A minibinder for a GNAT family N-acetyltransferase

The target was a GNAT family N-acetyltransferase from Bacillales.

Target sequence: MRLIKEENSIWNIEKETIVAEAGEGTFDNSNSELGTLLNQEWWKLIDDNERLIGFGWVDYENDDFEISVAVTKEYQGLGLGSFILVELEHIAKEKGFNETVAIVKESNQESDKMIKWLYKKGYVAYWPGIKGIESKSQEFATNIVKKVDLTLTKQI

Starting binder: NKFIRRLFRNLDYALKFIKLYLDFVEELAEEGDTFDKMSDENLEEFIEEIEEALEEAKEREKKGNYTEKEREIFEKILEIFDEILEILKAVRQ

Predicted starting complex, target first:
Amino acid sequence: MRLIKEENSIWNIEKETIVAEAGEGTFDNSNSELGTLLNQEWWKLIDDNERLIGFGWVDYENDDFEISVAVTKEYQGLGLGSFILVELEHIAKEKGFNETVAIVKESNQESDKMIKWLYKKGYVAYWPGIKGIESKSQEFATNIVKKVDLTLTKQI
Amino acid sequence: NKFIRRLFRNLDYALKFIKLYLDFVEELAEEGDTFDKMSDENLEEFIEEIEEALEEAKEREKKGNYTEKEREIFEKILEIFDEILEILKAVRQ
Repeated sequence: MRLIKEENSIWNIEKETIVAEAGEGTFDNSNSELGTLLNQEWWKLIDDNERLIGFGWVDYENDDFEISVAVTKEYQGLGLGSFILVELEHIAKEKGFNETVAIVKESNQESDKMIKWLYKKGYVAYWPGIKGIESKSQEFATNIVKKVDLTLTKQI
Repeated sequence: NKFIRRLFRNLDYALKFIKLYLDFVEELAEEGDTFDKMSDENLEEFIEEIEEALEEAKEREKKGNYTEKEREIFEKILEIFDEILEILKAVRQ
């Protein structure tokens, strides 16, 4: 498995297919035009046979290292999304970031699963007073994401 | 404070979020179990964190180029911060 940074990332069939396999409502990649130059930095995950497994991408628009991950359906549930996530966290650290960010969309049909996974990876929904109510934090996150997009953060 | 920065990227979002957070704190207070088990030290830290967030929000309102309508939304958000503080201070007693 190799994670390879793309140069001059474009919206193409591979991205359209794999991002769609993350599930309806998971990402806002409703870009309709193939060939559009993307503002995010993209990495592709390939296996030892040069087979495209998935993507990780980073959006800097909000001055955050905002990570997104998508793995082809065939390879889902094998820890490869976690592999991409961890590799991007290492890249964030090398670039001098002290924190990484993940967004869980209100529209995400699998939001509970996504939040549970991110919590296992050390992400939390930050708000004032989270210290002292950590045991309720994930429950709050899973309830509130039904109504608004939710930001989760990890200190790295 | 990165929480305040992220919260106030969109005032309509901020208002909706902080209302949901107030509901959450109210439920914890009515439940009683969570706050009854919380140490006095952690409750004081919770109050202090909300107070700090409120002060930073006030500074952001003061320094921001908000319209009159946006300032009305901002003031509603600040009122909700105050409501959260009142609940927490009542629990402390």

All structures and binding effects described here came from computation, not experiment.

The first mutant was L20F/Y21L. Binder Leu20 had rested against target Ile144, Lys147 and Val148, while Tyr21 touched target Trp127 and Phe140 and hydrogen-bonded to Trp127 and the Pro128 backbone. The mutant came out far behind in the prediction. Phe20 lost Val148, and Leu21 only leaned on Trp127. Leucine has no hydroxyl, so the missing hydrogen bonds may have contributed.

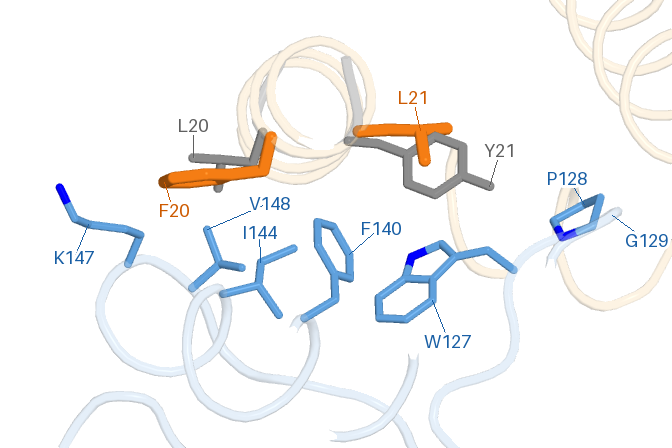
L20F/Y21L near target Trp127, Pro128 and Ile144, with old side chains gray, new ones orange and target residues blue. Here and below, any dashes link polar atoms that lie close in one sampled model; some don't hold up in repeat predictions, and the text doesn't count them.

R5K/L20F, also made from the starting design, paired the same Leu20 swap with one at binder Arg5, which had bonded to the target's Asn62 backbone and Asp64. Predicted binding was about unchanged, and neither swap was kept. Lys5 found a substitute salt bridge with target Asp63, and Phe20 again touched Ile144 and Lys147. This tolerance pointed to Y21L as the likelier cause of the earlier drop.

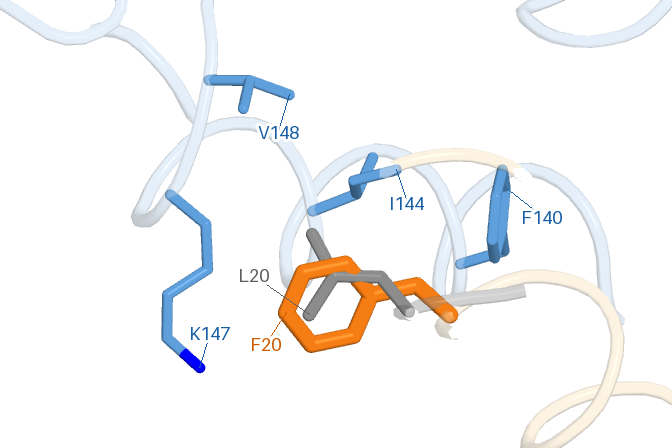
L20F beside target Phe140, Ile144, Lys147 and Val148.

In R6S/K16L, binder Arg6 had formed salt bridges with target Asp64 and Glu99, and Lys16 had touched target Lys147 and Val148, hydrogen-bonding to the former's backbone. The calculation disfavored the pair. Ser6 reached only target Thr151, and Leu16 kept its neighbors without the hydrogen bond. Losing a positive charge between two acids was a plausible cost, though the swaps were not separated.

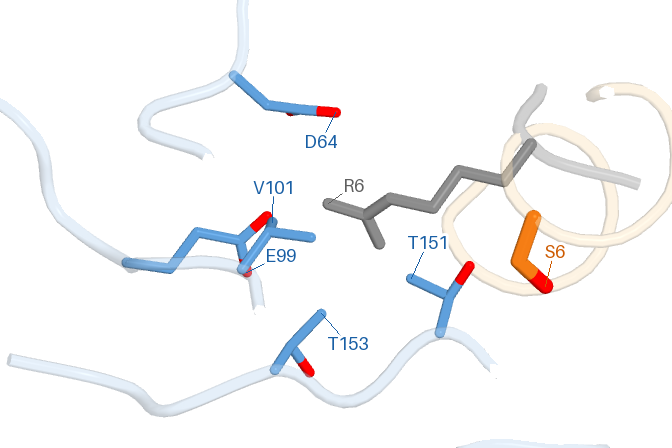
R6S among target Asp64, Glu99 and Thr151.

R6Y changed that doubly bridged arginine alone. It was predicted to impair binding. Tyr6 hydrogen-bonded to target Glu99 and lay against Val101, Thr151 and Thr153, but formed no salt bridge. As with serine, a neutral side chain seemed a poor match for this acidic patch, even with broader contact.

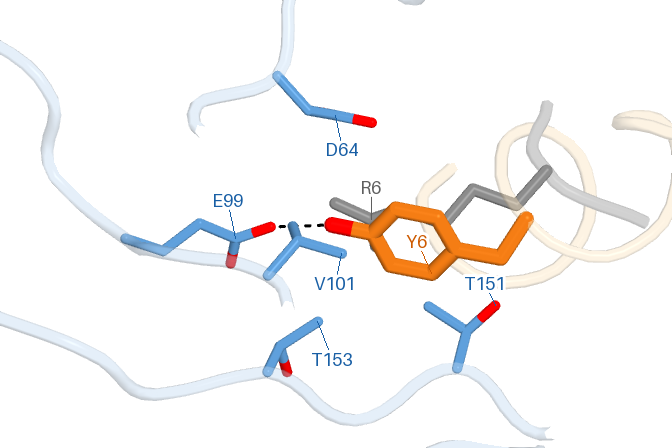
R6Y among target Asp64, Glu99, Val101, Thr151 and Thr153.

Y13N replaced a binder tyrosine that had touched target Val148 and hydrogen-bonded to the Asp149 backbone. This mutant came out ahead in the prediction and became the current lead. Asn13 kept the backbone bond and settled against Asp149, while binder Arg9 traded its hydrogen bond to target Asn62 for a salt bridge with Glu66. A compact polar residue perhaps fitted this loop more easily than a ring.

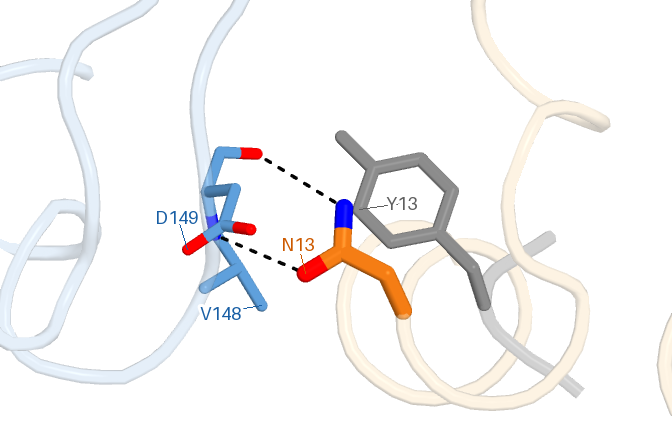
Y13N beside target Val148 and Asp149.

Next came F17R/Y21F/E45N. In the current lead, binder Phe17 covered target Trp127, Ile144 and Val148; Tyr21 touched Trp127 and Phe140 and bonded to the Pro128 backbone; and Glu45 paired with target Lys131. By the model, the mutant was far less likely to bind. It could not be placed reliably on the target, so no new contacts could be read. Putting a charge in a hydrophobic patch was one suspect, but a hydroxyl and a salt bridge had gone too.

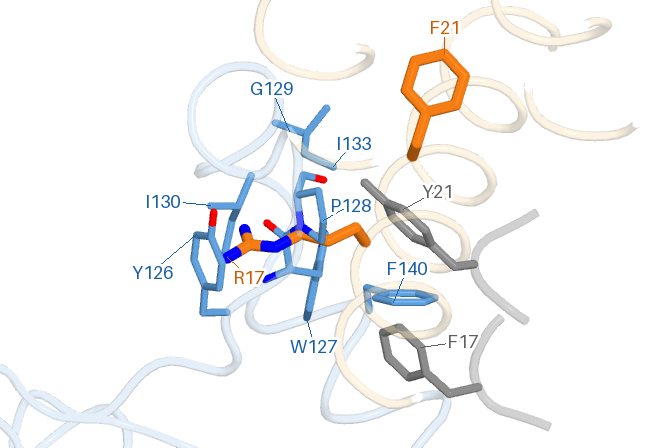
F17R/Y21F laid onto the earlier design's pose, near target Trp127, Pro128 and Phe140.

F3W/F46W enlarged two binder rings: Phe3, which touched target Trp127 and Pro128, and Phe46, which touched target Gly129. The calculation favored the mutant, and both swaps joined Asn13 in the current lead. Trp3 added contact with target Tyr126 and a hydrogen bond to its backbone. Trp46 spread across Pro128, Gly129 and Ile133 and bonded to the Pro128 backbone. Tryptophan offers a broad face plus an NH donor, which probably suited this loop's backbone carbonyls, although neither swap could be credited alone.

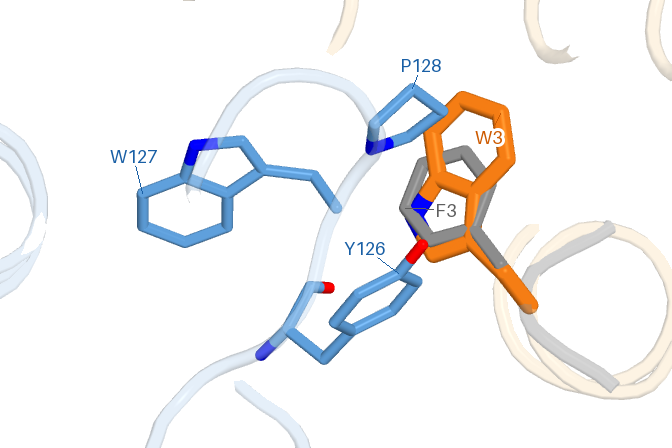
F3W against target Tyr126, Trp127 and Pro128.

K16R/F24W altered binder Lys16, by then paired with target Glu106, and Phe24, which sat against target Phe140. A large loss of binding was predicted. Yet Arg16 kept the salt bridge and added target Lys147 and Val148, and Trp24 added Ile133 and Lys136. Binder Asn13, Phe17 and Thr34 each lost a contact, but the contacts did not clearly explain so large a fall.

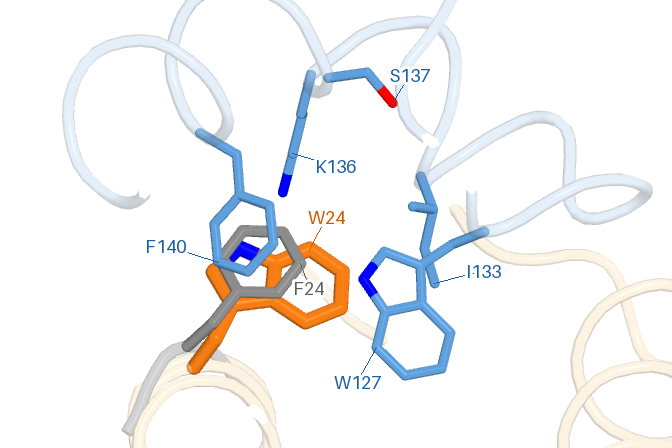
F24W near target Ile133, Lys136 and Phe140.

F17S/E45R changed binder Phe17, nestled among target Trp127, Ile144, Val148 and Leu150, and Glu45, the partner of target Lys131. The prediction put this mutant far behind the current lead. Again no dependable bound arrangement emerged. Serine would leave the hydrophobic patch uncovered, and arginine would face a like charge. Both mutants changing Phe17 also changed Glu45, so the two effects remained entangled.

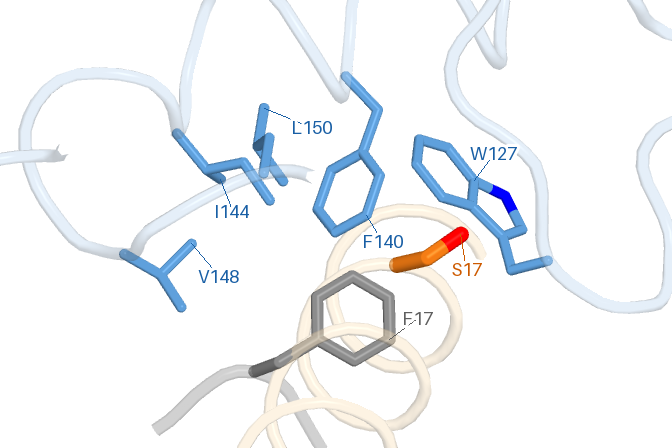
F17S laid onto the earlier design's pose, near target Trp127, Ile144, Val148 and Leu150.

K16R/W46F changed the binder lysine bridging to target Glu106 and reverted Trp46, which spanned target Pro128, Gly129 and Ile133. Binding was predicted to suffer. Arg16 held its bridge and gained a bond to the target's Lys147 backbone, whereas Phe46 lost Ile133 and the Pro128 backbone bond. That suggested, without isolating it, a benefit from tryptophan at 46.

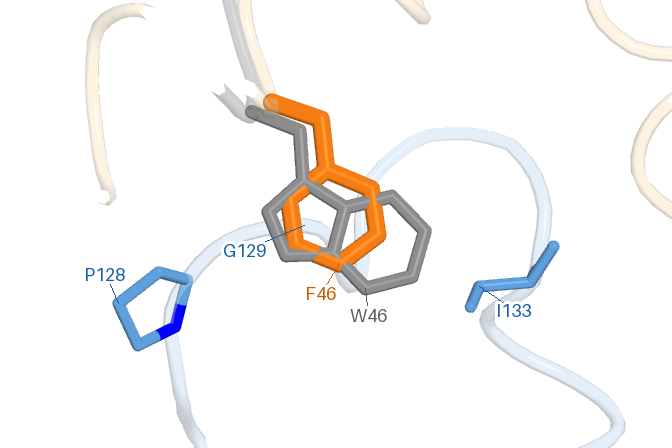
W46F beside target Pro128, Gly129 and Ile133.

In R5A/R9G/L28F, binder Arg5 had engaged the target's Asn62 backbone and Asp64, Arg9 had met Asn62 and Glu66, and Leu28 had just grazed Ile133 and Lys136. The calculation strongly disfavored the combination. None of the new residues kept a lasting contact with the target. Two salt bridges vanished, and glycine may also have loosened the binder's first helix.

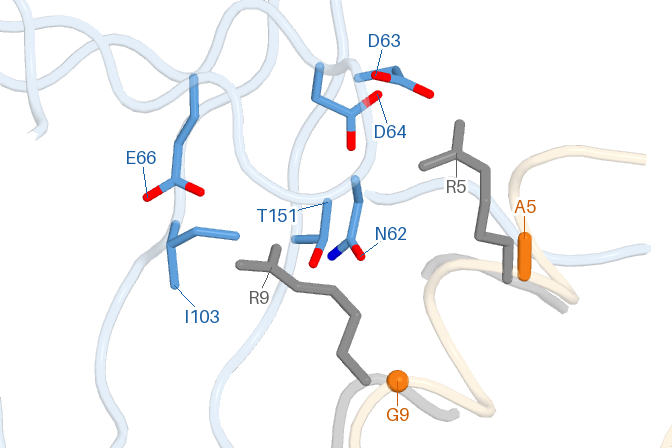
R5A/R9G near target Asn62, Asp64 and Glu66.

R5F/T34K/M38I replaced the same Arg5, along with binder Thr34 and Met38, which lay against target Lys136 and Ile133 respectively. The model rated it much less likely to bind. Phe5 made no stable contact, and Lys34 and Ile38 only brushed the old partners. An uncharged ring at an acidic loop and a lysine beside a lysine could both have hurt.

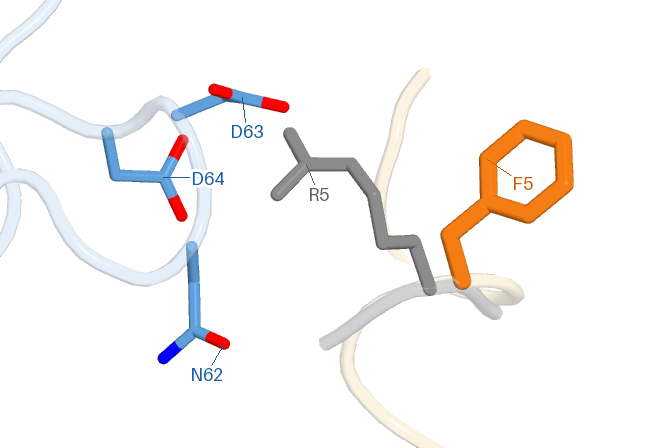
R5F near target Asn62, Asp63 and Asp64.

I4V/K16R/K89R made three conservative swaps. Binder Ile4 and Lys89 had no regular target partners, and Lys16 paired with target Glu106. This mutant was predicted to improve binding, and it became the current lead with all three swaps. Val4 and Arg89 stayed clear of the target, while Arg16 lost the bridge and only skimmed target Lys147 and Val148. The contacts did not explain the gain, but Arg16 was evidently not always a liability.

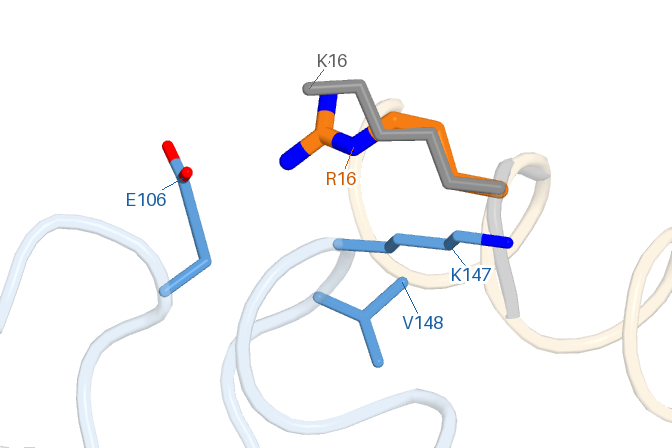
K16R near target Glu106, Lys147 and Val148.

R60Y/E61M/K63E changed three residues in the binder's fourth helix, none in sustained contact with the target. It fell far behind in the prediction. The replacements made no lasting contacts either, although binder Lys2 lost its bridge to target Glu99 and Met38 left target Ile133. The effect was presumably indirect, perhaps through the binder's fold or its reduced positive charge.

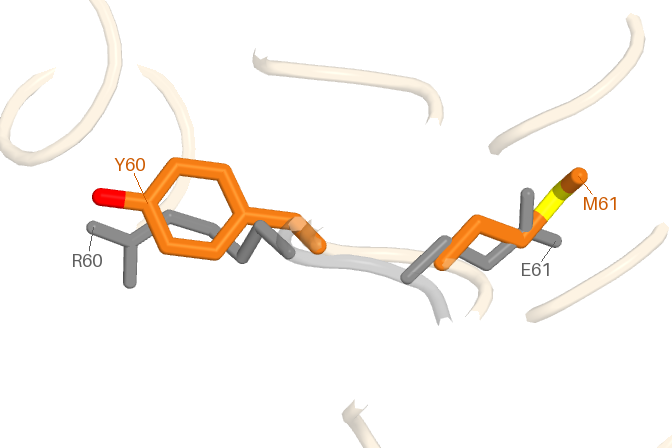
R60Y/E61M, with no target residue close enough to be drawn.

F24E/I50L changed binder Phe24, then against target Lys136 and Phe140, and Ile50, against target Pro128. The calculation disfavored it. Glu24 gained a hydrogen bond to target Trp127 and a salt bridge with Lys136, but binder Glu31 lost its own bridge to that lysine, and Leu50 came away from Pro128. The polar gains apparently did not repay the lost hydrophobic contact.

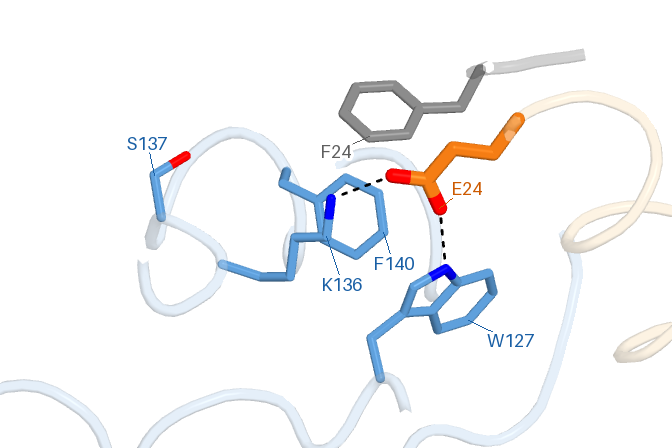
F24E among target Trp127, Lys136 and Phe140.

F24W/K76Q enlarged the same Phe24 and changed binder Lys76, which had no fixed target partner. It came out roughly level in the prediction and was not kept. Trp24 reached target Trp127, Ile133, Lys136, Ser137 and Phe140, while Gln76 stayed out of contact. More contact thus brought no clear gain. Arg16 and Trp24 coexisted here without the earlier penalty, so their effect seemed to depend on the surrounding sequence.

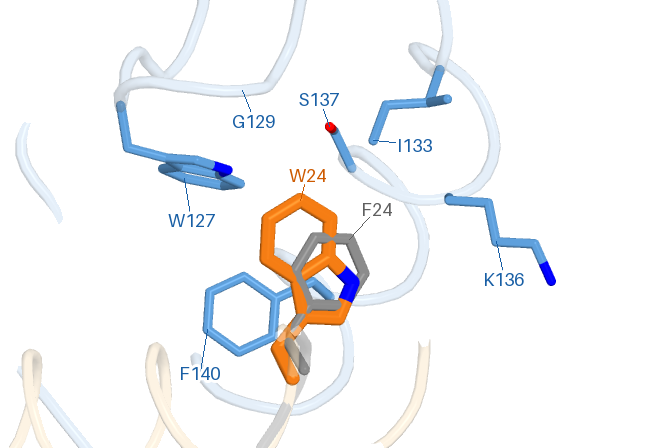
F24W among target Trp127, Ile133, Lys136, Ser137 and Phe140.

The best design overall carried F3W/I4V/Y13N/K16R/F46W/K89R. It came out far ahead of the start in the prediction, with a confidently modelled interface.

Final binder: NKWVRRLFRNLDNALRFIKLYLDFVEELAEEGDTFDKMSDENLEEWIEEIEEALEEAKEREKKGNYTEKEREIFEKILEIFDEILEILRAVRQ

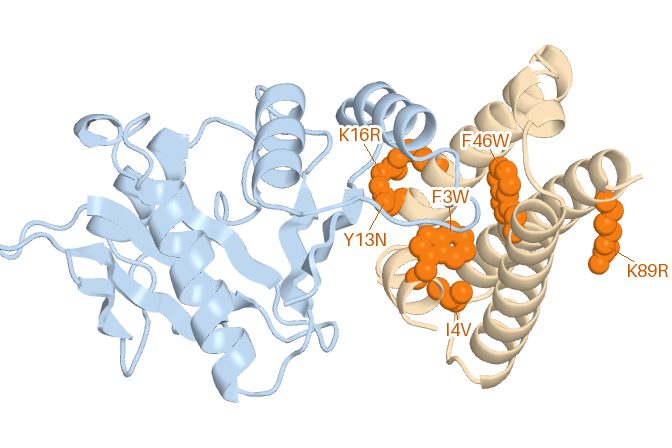
The final complex, with the target pale blue, the binder pale orange and side chains that differ from the start as orange spheres.

The predictions favored positive charges on the binder's first helix: Lys2, Arg5, Arg6 and Arg9 faced target Asp64, Glu66 and Glu99. Lysine appeared tolerable at 5, but every mutant that neutralized one of these arginines fell behind. Asparagine was preferred to tyrosine at binder position 13, beside target Asp149.

Around target Tyr126 to Gly129, the predictions favored rings that also donate hydrogen bonds to the backbone: binder Trp3, Tyr21 and Trp46. Hydrophobic binder residues Phe17, Leu20 and Phe24 covered the patch formed by target Trp127, Phe140, Ile144 and Val148, with Met38 and Ile50 alongside. Binder Glu31 and Glu45 complemented target Lys136 and Lys131.

By these calculations, a design should avoid small or charged residues in the hydrophobic patch, loss of the Tyr21 hydroxyl and removal of complementary charges, though most of that evidence came from combined swaps. Extra bulk at 20 or 24 brought no predicted advantage, and even residues away from the interface could not be assumed free to change.